Antibody substitutions against Psb28

The target is the photosystem II assembly factor Psb28: MGAMAEIQFIRGINEEVVPDVRLTRARDGSSGQAMFYFDNPKIVQEGNLEVTGMYMVDEEGEIVTRDVNAKFINGQPVAIEATYTMRSPQEWDRFIRFMDRYAASHGLGFQKSENS

The starting antibody Fv is: VH: DVQLQESGPSLVKPSQTLSLTCSVTGDSSTSNLWSWIRKFPGNRLEYMGFVYNNGITNYNPSLKSRISITRDTSKNQYYLDLNSVTTEDTATYYCANQYFDYWGQGTLVTVSA VL: DIVLTQSPATLSVTPGNSVSLSCRASQSVYSSLHWYQQKSHESPRLLIKYASQSVSGIPSRFSGSGSGTDFTLSINSVETEDFGMYFCQQRDFLSATFGGGTKLEIK

A model of the two together, with the target as the first chain:
């Protein structure tokens, strides 16, 4: 039995809203970027906006990005966007293993690849 | 453990729609994505596409104009429709879970007049 | 749009000898490459995941190596039950593509 893969905005608290994910990469495989969009995530619904990062947690440990931004309509937070940049094949492979586990556990809202 | 089984007609006429069902039994809670794959005469495998339990799909571009994959999660059934078939669509059709570590036994579909 | 080219198409081997099967990708797939065995009248069986990671229940004589575009499945001391088709697959949460396969047969 493998460990559950989870996304957290506060360590130890799983985000239950499943994001849309867009993945881009250089053709030579040297770099990549994943953009996450969480529509009305639980952390926003609970009114906690002191988010300092996004933690991708699975059996291999933790991947962290601090590129996390709330989106507002009429002064109310309605979404979170997060970006994770991969600068090596090792970071890419680690991220893909996390995403494979996460999608297996939760599904995904929408995903795109822009490497072709 | 999870078990997958394909079912549907073994013979389809050209220009008709090929419709197959993947029935999933056992512990399916560890998978949210179900794939269709086919094996042609000559042993070549072709990935056809997948469906998430939430209904989102991804299709092999070569099939995108003719393929539809749907699901009924309350029945643990996942459906393949392939429109406008020709004899080139004769193959053994498989369903599999997202890691491809569980496959159905396969069902041979022959397209002929 | 990733093409996986397996070589050779057919490999004849005497049981007890070791073999290597090749898979080449048209563009980098990093380590998101997996290996399957399909014997006659059976469904495919996962042998190696993420290029080189072991799979529970698979004999240790199977191993994988490589990253990027060039990958190898090695079978040390081939046994009679190992004959059949071998496929590589690029797979991640976005897509999947299979190679054309290598037939392993008795010499």
């Amino acid at each position: 039995m493998g460990a559950m893969a989870e996304i957290q905005f506060i360590r130890g608290i799983n985000e239950e809203v499943v994001p849309d994910v867009r993945l881009t990469r250089a053709r030579d495989g040297s770099s990549g970027q994943a953009m996450f969009y969480f529509d009305n995530p639980k952390i926003v619904q609970e009114g906690n906006l002191e988010v300092t990062g996004m933690y991708m947690v699975d059996e291999e440990g933790e991947i962290v990005t601090r590129d996390v931004n709330a989106k507002f309509i009429n002064g109310q937070p309605v979404a979170i966007e997060a970006t994770y940049t991969m600068r090596s094949p090792q970071e890419w492979d680690r991220f893909i293993r996390f995403m494979d586990r996460y999608a297996a556990s939760h599904g995904l809202g929408f995903q795109k690849s822009e490497n072709s | 453990d999870v078990q997958l089984q394909e079912s549907g007609p073994s013979l389809v006429k050209p220009s008709q729609t090929l419709s197959l069902t993947c029935s999933v039994t056992g512990d399916s809670s560890t998978s949210n994505l179900w794939s269709w794959i086919r094996k042609f005469p000559g042993n070549r495998l072709e990935y056809m596409g997948f469906v998430y339990n939430n209904g989102i799909t991804n299709y092999n571009p070569s099939l995108k104009s003719r393929i539809s994959i749907t699901r009924d999660t309350s029945k643990n059934q996942y459906y393949l429709d392939l429109n406008s078939v020709t004899t080139e669509d004769t193959a053994t059709y498989y369903c599999a879970n997202q890691y491809f570590d569980y496959w159905g036994q396969g069902t041979l579909v022959t397209v002929s007049a | 749009d990733i093409v996986l080219t397996q070589s050779p198409a057919t490999l004849s081997v005497t049981p007890g000898n070791s073999v290597s099967l090749s898979c080449r990708a048209s563009q980098s797939v990093y380590s998101s490459l997996h290996w399957y065995q399909q014997k006659s009248h059976e469904s495919p069986r996962l042998l190696i995941k993420y290029a080189s990671q072991s799979v529970s229940g698979i004999p240790s004589r199977f191993s994988g190596s490589g990253s990027g575009t060039d990958f190898t499945l090695s079978i040390n001391s081939v046994e009679t039950e190992d004959f059949g088709m071998y496929f590589c697959q690029q797979r991640d949460f976005l897509s999947a593509t299979f190679g054309g396969g290598t037939k392993l047969e008795i010499k």

The site centres on a helical stretch of the target from Pro89 to His106, flanked by strand residues such as Leu23 and Gln111 and loop residues such as Gly107 and Leu108. HC and LC mark the antibody's heavy and light chains, each numbered sequentially; residues without a label belong to the target.

Nothing here is measured: every structure and outcome is a computed prediction. Each step is compared with the reference, the best design so far.

Step 1 puts tyrosine in place of HC Phe50, which grazes Gln111. Is this variant predicted to retain less affinity than the starting design?

Result: Yes, it retains less. No reliable pose emerges, though the added hydroxyl may be hard to accommodate.

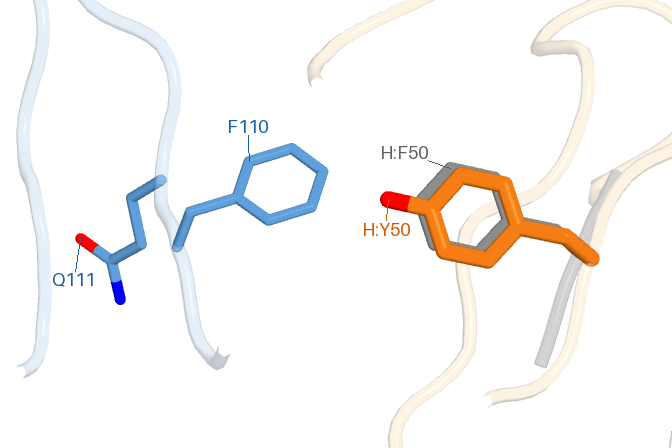
Tyrosine in place of HC Phe50 near Phe110 and Gln111, with the old side chain gray, the new one orange and target residues blue. In every panel, a dashed line is a polar contact in that particular model; the description keeps to bonds found in a majority of the models.

Step 2 puts glutamine in place of HC Thr30, which brushes Ala104. Does that compromise predicted binding?

Result: No, it is essentially intact. The glutamine finds no lasting partner, and HC Tyr99 loses its hydrogen bond to the Asp100 backbone, apparently at little cost. The reference stays.

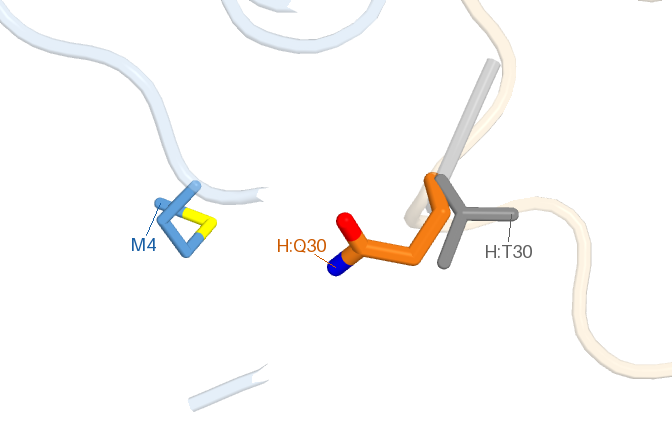
Glutamine in place of HC Thr30, with Met4.

Step 3 puts serine in place of HC Thr30, alanine in place of HC Asn32 and asparagine in place of LC Asp92. HC Asn32 hydrogen-bonds to the backbone of Ala104 and Ser105, while LC Asp92 only skims Ile96 and Asp100. Does the combination sacrifice modelled binding strength?

Result: Yes, a great deal. The complex cannot be modelled with confidence, and this step alone cannot single out a cause.

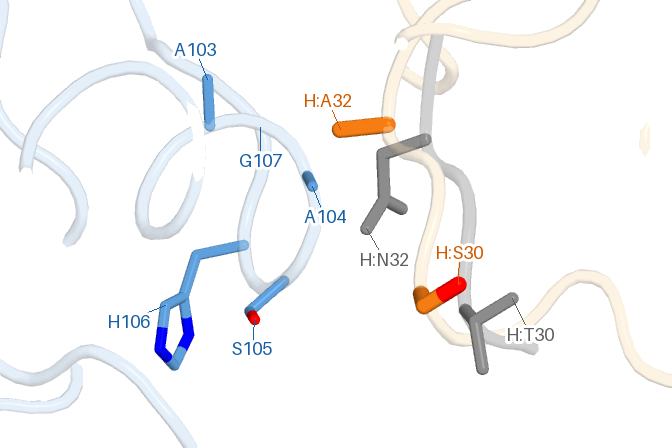
Serine and alanine in place of HC Thr30 and HC Asn32, overlaid on the reference pose beside Ala103 to Gly107.

Step 4 puts arginine in place of HC Tyr52, which lies against Gly107 and Leu108. Does the variant retain less predicted affinity?

Result: Yes, far less, and its pose is uncertain. A long, charged side chain may fit poorly against this uncharged loop.

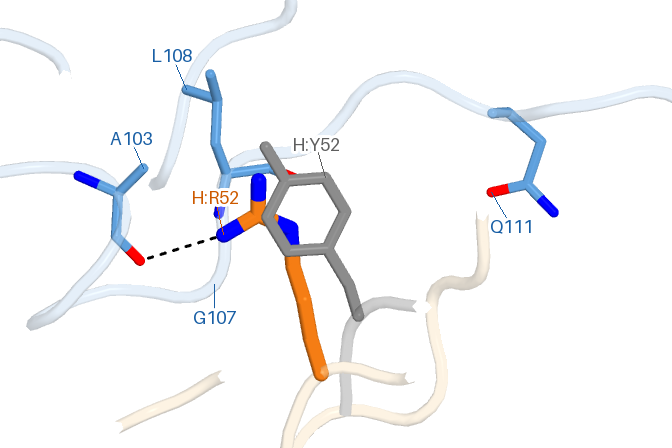
Arginine in place of HC Tyr52, near Gly107 and Leu108.

Step 5 puts glycine in place of HC Ile56, alanine in place of HC Gln98 and phenylalanine in place of LC Tyr30. HC Ile56 rests on Gly109, and HC Gln98 touches Ala104 and hydrogen-bonds to the Asp100 backbone. LC Tyr30 covers Arg25, Pro89 and Trp92 and hydrogen-bonds to the Gly29 backbone. Is binding expected to be compromised?

Result: No, it is greatly strengthened in the model, and this design becomes the reference. HC Gly56 makes no stable contact, HC Ala98 keeps Ala104, and LC Phe30 keeps Pro89 and Trp92. HC Asn32 and HC Tyr99 each lose a hydrogen bond, while HC Asn32 settles against Ser105 and LC Asp92 against Ile96. Nonpolar side chains may suit the Ala104 and Pro89–Trp92 surfaces better, but no single substitution can be credited.

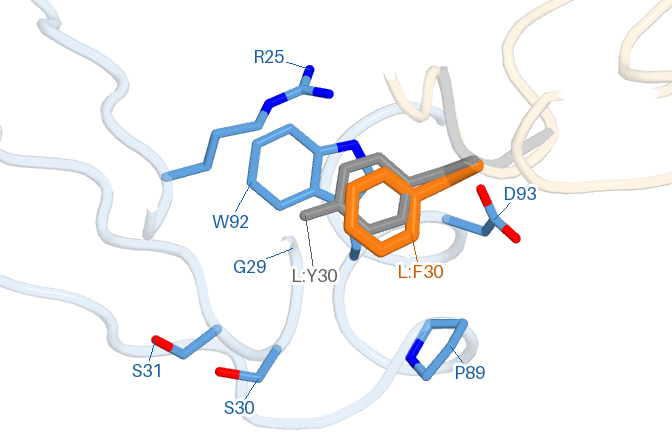
Phenylalanine in place of LC Tyr30, near Arg25, Gly29, Pro89 and Trp92.

Step 6 puts valine in place of HC Tyr99, which leans on Ala104. Does this sacrifice predicted strength?

Result: Yes, strength drops. Valine has no consistent contact with the target, probably because it is too short to reach the helix.

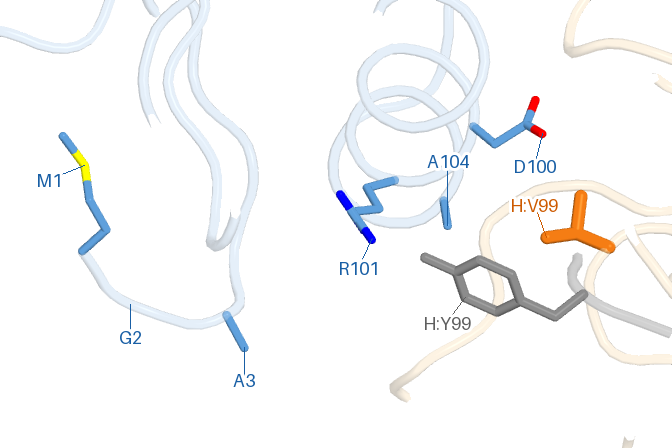
Valine in place of HC Tyr99, near Asp100, Arg101 and Ala104.

Step 7 puts alanine in place of HC Asn32, which touches Ser105, hydrogen-bonds to its backbone and shares a backbone-to-backbone hydrogen bond with Ala104. Does the variant retain less computed affinity?

Result: No, it holds more, and the substitution is carried forward. Alanine keeps the Ala104 bond, which needs no side chain, and nestles against Ser105 and His106, although LC Asp92 loses its packing with Ile96. A methyl group probably fits the helix end without the cost of stripping water from an amide.

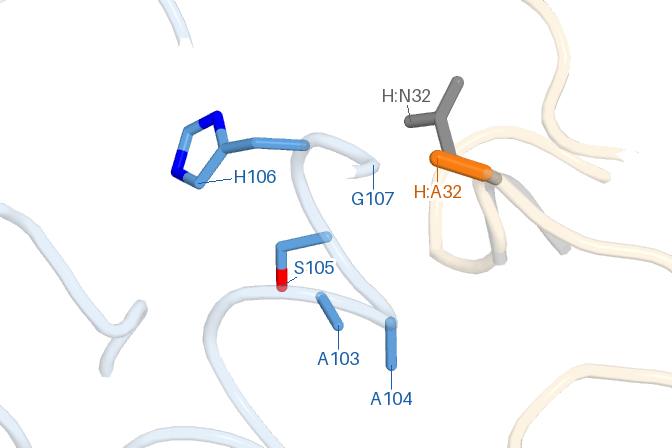
Alanine in place of HC Asn32, beside Ala104, Ser105 and His106.

Step 8 puts leucine in place of HC Tyr99, lysine in place of LC Phe30 and phenylalanine in place of LC Tyr50. HC Tyr99 touches Ala104, and LC Phe30 touches Gly29, Pro89 and Trp92. LC Tyr50 lies along Arg97 and hydrogen-bonds to Asp100. Do these compromise modelled binding?

Result: Yes, severely, leaving no dependable pose. A charge on the nonpolar Pro89–Trp92 patch and the missing hydroxyl at Asp100 are both plausible causes.

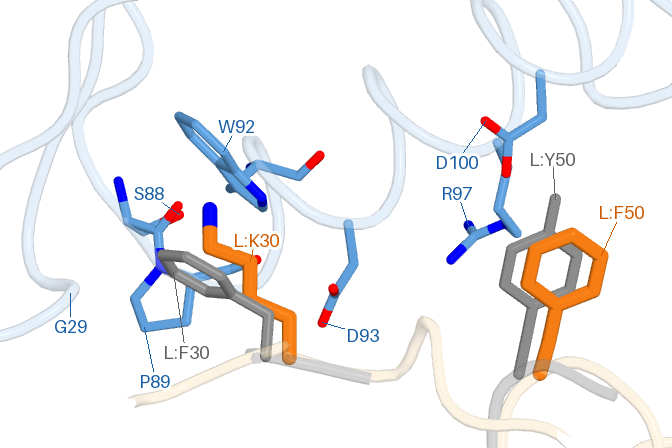
Lysine and phenylalanine in place of LC Phe30 and LC Tyr50, overlaid on the reference pose near Pro89, Trp92, Arg97 and Asp100.

Step 9 puts serine in place of HC Thr30, still only brushing Ala104. Does that sacrifice expected strength?

Result: No, strength is about the same, and the reference stays. Serine makes the same faint contact. Since neither this substitution nor HC Ala32 does harm singly, asparagine in place of LC Asp92 becomes the main suspect in step 3, though it is never tested alone and the background has changed.

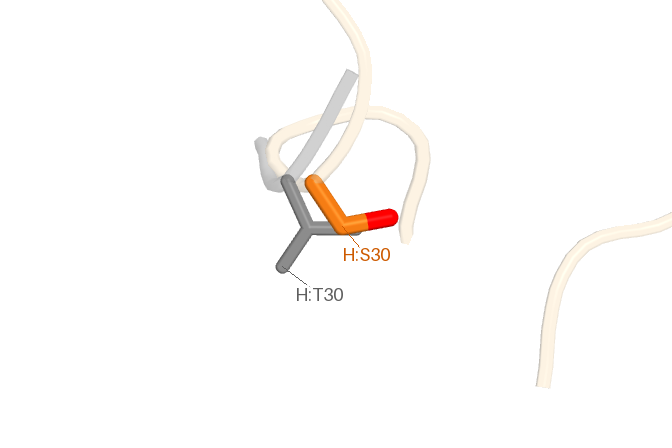
Serine in place of HC Thr30, with no target residue close enough to draw.

Step 10 puts arginine in place of HC Leu33, alanine in place of HC Tyr52 and glutamate in place of LC Gln53. HC Leu33 skims Ala103 and Ala104, HC Tyr52 covers Gly107 and Leu108, and LC Gln53 grazes Arg97. Does this variant retain less predicted affinity?

Result: No, it retains about the same and is not adopted. HC Arg33 touches Ala103 and Gly107 and hydrogen-bonds to the Leu108 backbone, HC Ala52 keeps Gly107, and LC Glu53 has no regular partner. HC Phe50 and HC Asn54 also engage the loop, but LC Phe93 loses its backbone hydrogen bond to Asp100, and LC Leu94 leaves Gln111 and Ser113. Gains and losses may cancel.

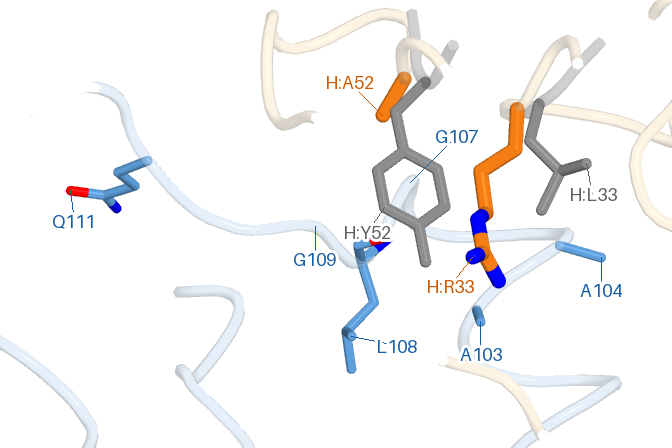
Arginine and alanine in place of HC Leu33 and HC Tyr52, near Ala103, Gly107 and Leu108.

Step 11 puts histidine in place of LC Tyr50, the partner of Arg97 and Asp100. Is predicted binding compromised?

Result: Yes, heavily. Histidine scarcely reaches Asp100, LC Phe93 loses its bond to that residue, and LC Leu94 leaves Ser113. LC Arg91 gains a salt bridge to Asp100 and LC Phe93 meets Phe95, without making up the loss. The shorter side chain probably cannot reproduce tyrosine's hydrogen bond.

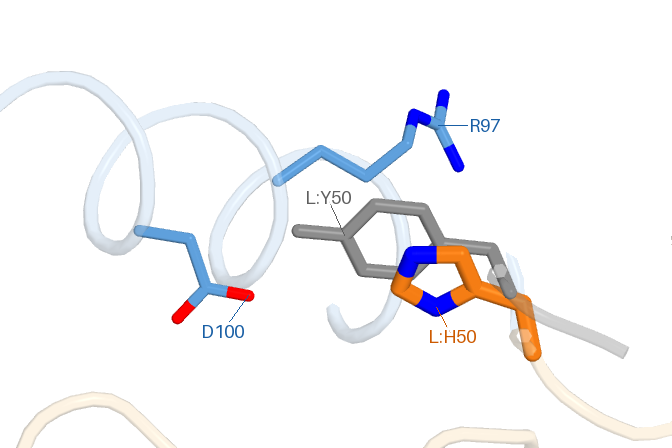
Histidine in place of LC Tyr50, with Arg97 and Asp100.

Step 12 puts leucine in place of HC Tyr99, which rests on Ala104. Does this sacrifice computed strength?

Result: No, strength is roughly preserved, and the reference stays. Leucine lies against Asp100 and Ala104, while LC Leu94 loses Ser113. Set beside valine, this suggests that reach matters here more than an aromatic ring.

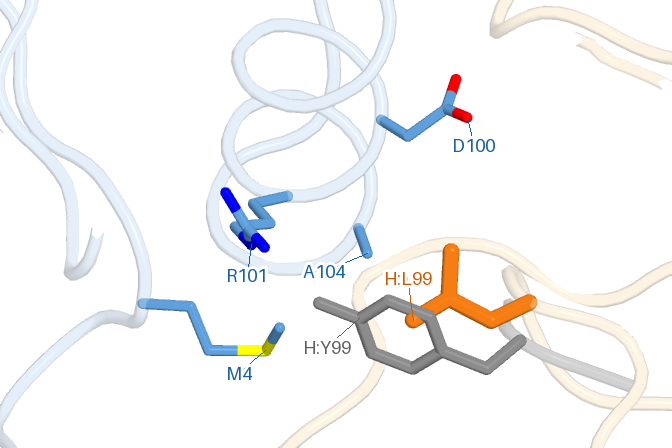
Leucine in place of HC Tyr99, near Asp100 and Ala104.

Step 13 puts alanine alone in place of HC Tyr52, which covers Gly107 and Leu108. Is the variant expected to retain less affinity?

Result: No, it retains about as much, leaving the reference unchanged. Alanine only grazes the loop, and LC Leu94 loses Gln111 and Ser113. Meanwhile HC Leu33 meets Ala103, HC Tyr99 meets Asp100, and LC Arg91 forms a salt bridge with Asp100. The ring seems dispensable, so step 4 probably reflects arginine's own charge or shape.

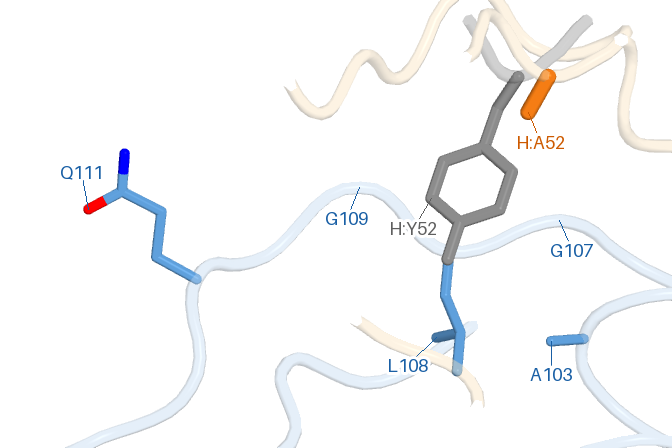
Alanine in place of HC Tyr52, near Gly107 and Leu108.

Step 14 puts asparagine in place of LC Ser31, which hydrogen-bonds to Asp93 through both backbone and side chain. Does that compromise binding in the model?

Result: Yes, badly, and no convincing pose is found. Serine's short hydroxyl likely meets the carboxylate at a spacing the larger amide cannot match.

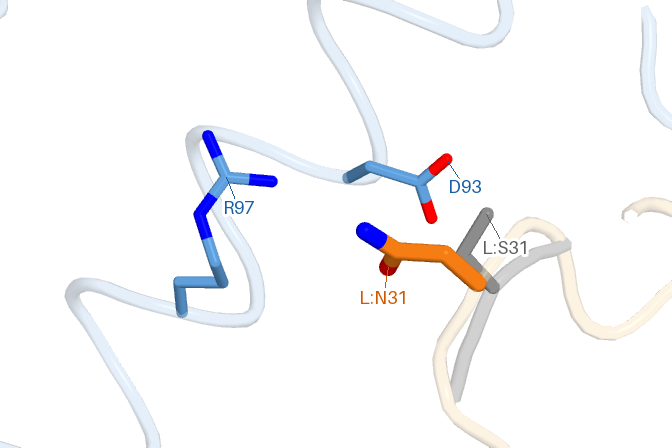
Asparagine in place of LC Ser31, overlaid on the reference pose with Asp93 and Arg97.

Step 15 puts asparagine in place of LC Gln27, tryptophan in place of LC Tyr50 and glycine in place of LC Leu94. LC Gln27 brushes Asn115, LC Tyr50 engages Arg97 and Asp100, and LC Leu94 sits on Leu23, Gln111 and Ser113. Do they sacrifice predicted strength?

Result: Yes, by a wide margin. LC Asn27 holds no contact, LC Trp50 touches Arg97 and Asp100 without a hydrogen bond, and LC Gly94 merely skims Asp100. LC Phe93 also slips off Val21 and Leu108. The lost bond and the lost nonpolar packing may both contribute.

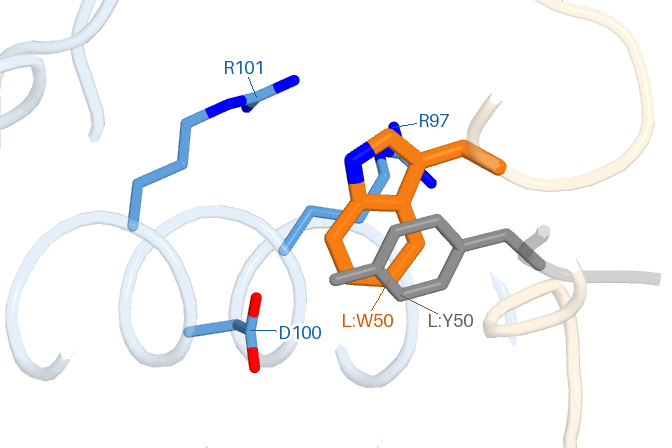
Tryptophan in place of LC Tyr50, with Arg97, Asp100 and Arg101.

Step 16 puts phenylalanine alone in place of LC Tyr50, removing the hydroxyl that bonds to Asp100. Does the variant retain less modelled affinity?

Result: Yes, much less. The ring still lies on Arg97 and touches Asp100, LC Arg91 gains a salt bridge to Asp100, and LC Leu94 loses Ser113. This points strongly to the hydroxyl, whose loss could also be enough to explain step 8.

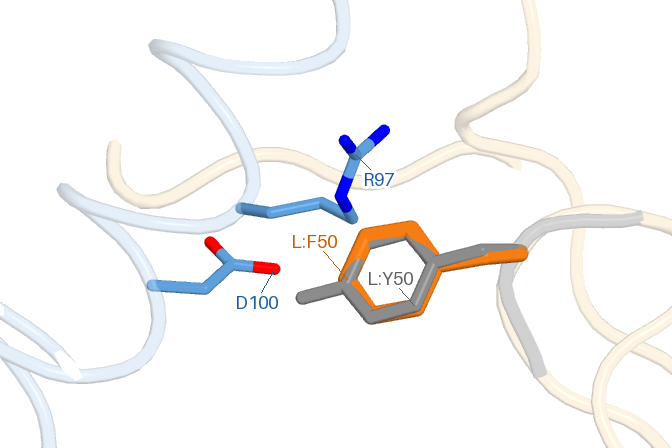
Phenylalanine in place of LC Tyr50, with Arg97 and Asp100.

Step 17 puts asparagine in place of LC Phe93, which sits among Val21, Leu23, Ile96, Met99 and Leu108 and hydrogen-bonds to Asp100 through its backbone. Is expected binding compromised?

Result: Yes, drastically, with no trustworthy pose. A small polar amide presumably leaves this hydrophobic pocket poorly filled.

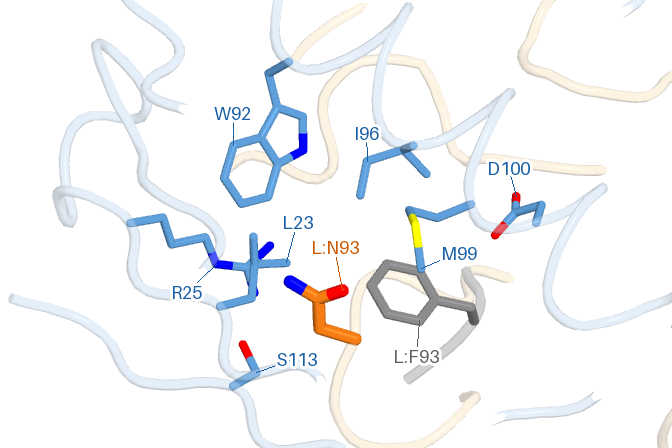
Asparagine in place of LC Phe93, overlaid on the reference pose near Leu23, Ile96, Met99 and Asp100.

Step 18 puts isoleucine in place of HC Ser31, tyrosine in place of HC Ala32 and valine in place of HC Tyr52. HC Ser31 grazes Ala104, HC Ala32 bonds to the Ala104 backbone and touches Ser105 and His106, and HC Tyr52 covers Gly107 and Leu108. Does this sacrifice computed strength?

Result: Yes, a large amount. HC Ile31 has no lasting contact, HC Tyr32 keeps only Ser105, and HC Val52 only Gly107. LC Phe93 and LC Leu94 reach Phe110, LC Leu94 leaves Ser113, and LC Arg91 pairs with Asp100. Tyrosine may be too bulky for the helix end, though its effect is not isolated.

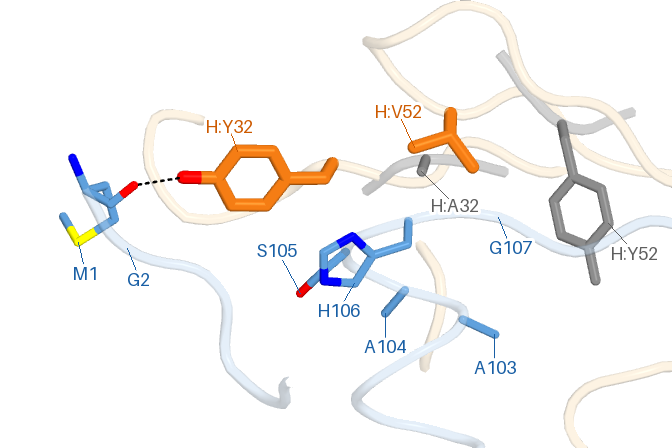
Tyrosine and valine in place of HC Ala32 and HC Tyr52, beside Ala103 to Gly107.

The best design comes from step 7 and carries HC Ala32, HC Gly56, HC Ala98 and LC Phe30. Its interface is modelled with confidence, and it is predicted to bind far better than the start.

Its sequence is: VH: DVQLQESGPSLVKPSQTLSLTCSVTGDSSTSALWSWIRKFPGNRLEYMGFVYNNGGTNYNPSLKSRISITRDTSKNQYYLDLNSVTTEDTATYYCANAYFDYWGQGTLVTVSA VL: DIVLTQSPATLSVTPGNSVSLSCRASQSVFSSLHWYQQKSHESPRLLIKYASQSVSGIPSRFSGSGSGTDFTLSINSVETEDFGMYFCQQRDFLSATFGGGTKLEIK

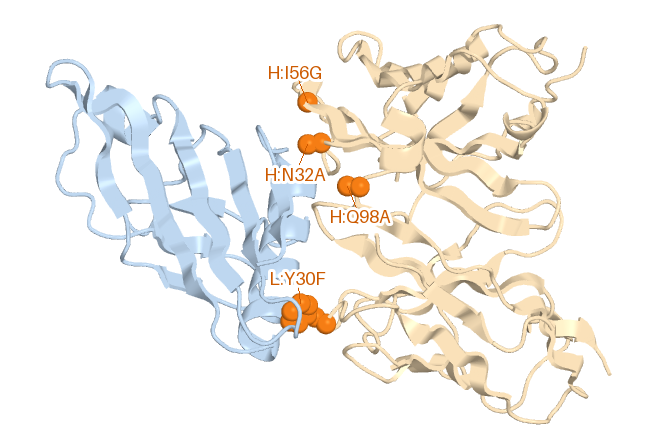
The final complex, with the target pale blue, the antibody pale orange and side chains that differ from the start as orange spheres.

What does this target want from a binder? The predictions favor a light chain that places LC Phe93 in the hydrophobic pocket, the hydroxyl of LC Tyr50 on Asp100 and the small LC Ser31 on Asp93. Nonpolar LC Phe30 on Pro89 and Trp92 and LC Leu94 on Leu23 also look useful, though both are changed only in combinations. On the heavy chain they favor a small alanine at position 32 and enough reach at position 99, from tyrosine or leucine, to meet Ala104. HC Thr30 is tolerant, and HC Tyr52 can shrink to alanine.

The predictions argue against other rings at LC position 50, asparagine at LC positions 31 and 93, and, on the HC, tyrosine at 50, arginine at 52 and valine at 99. A new salt bridge from LC Arg91 to Asp100 does not appear to replace the tyrosine's hydrogen bond.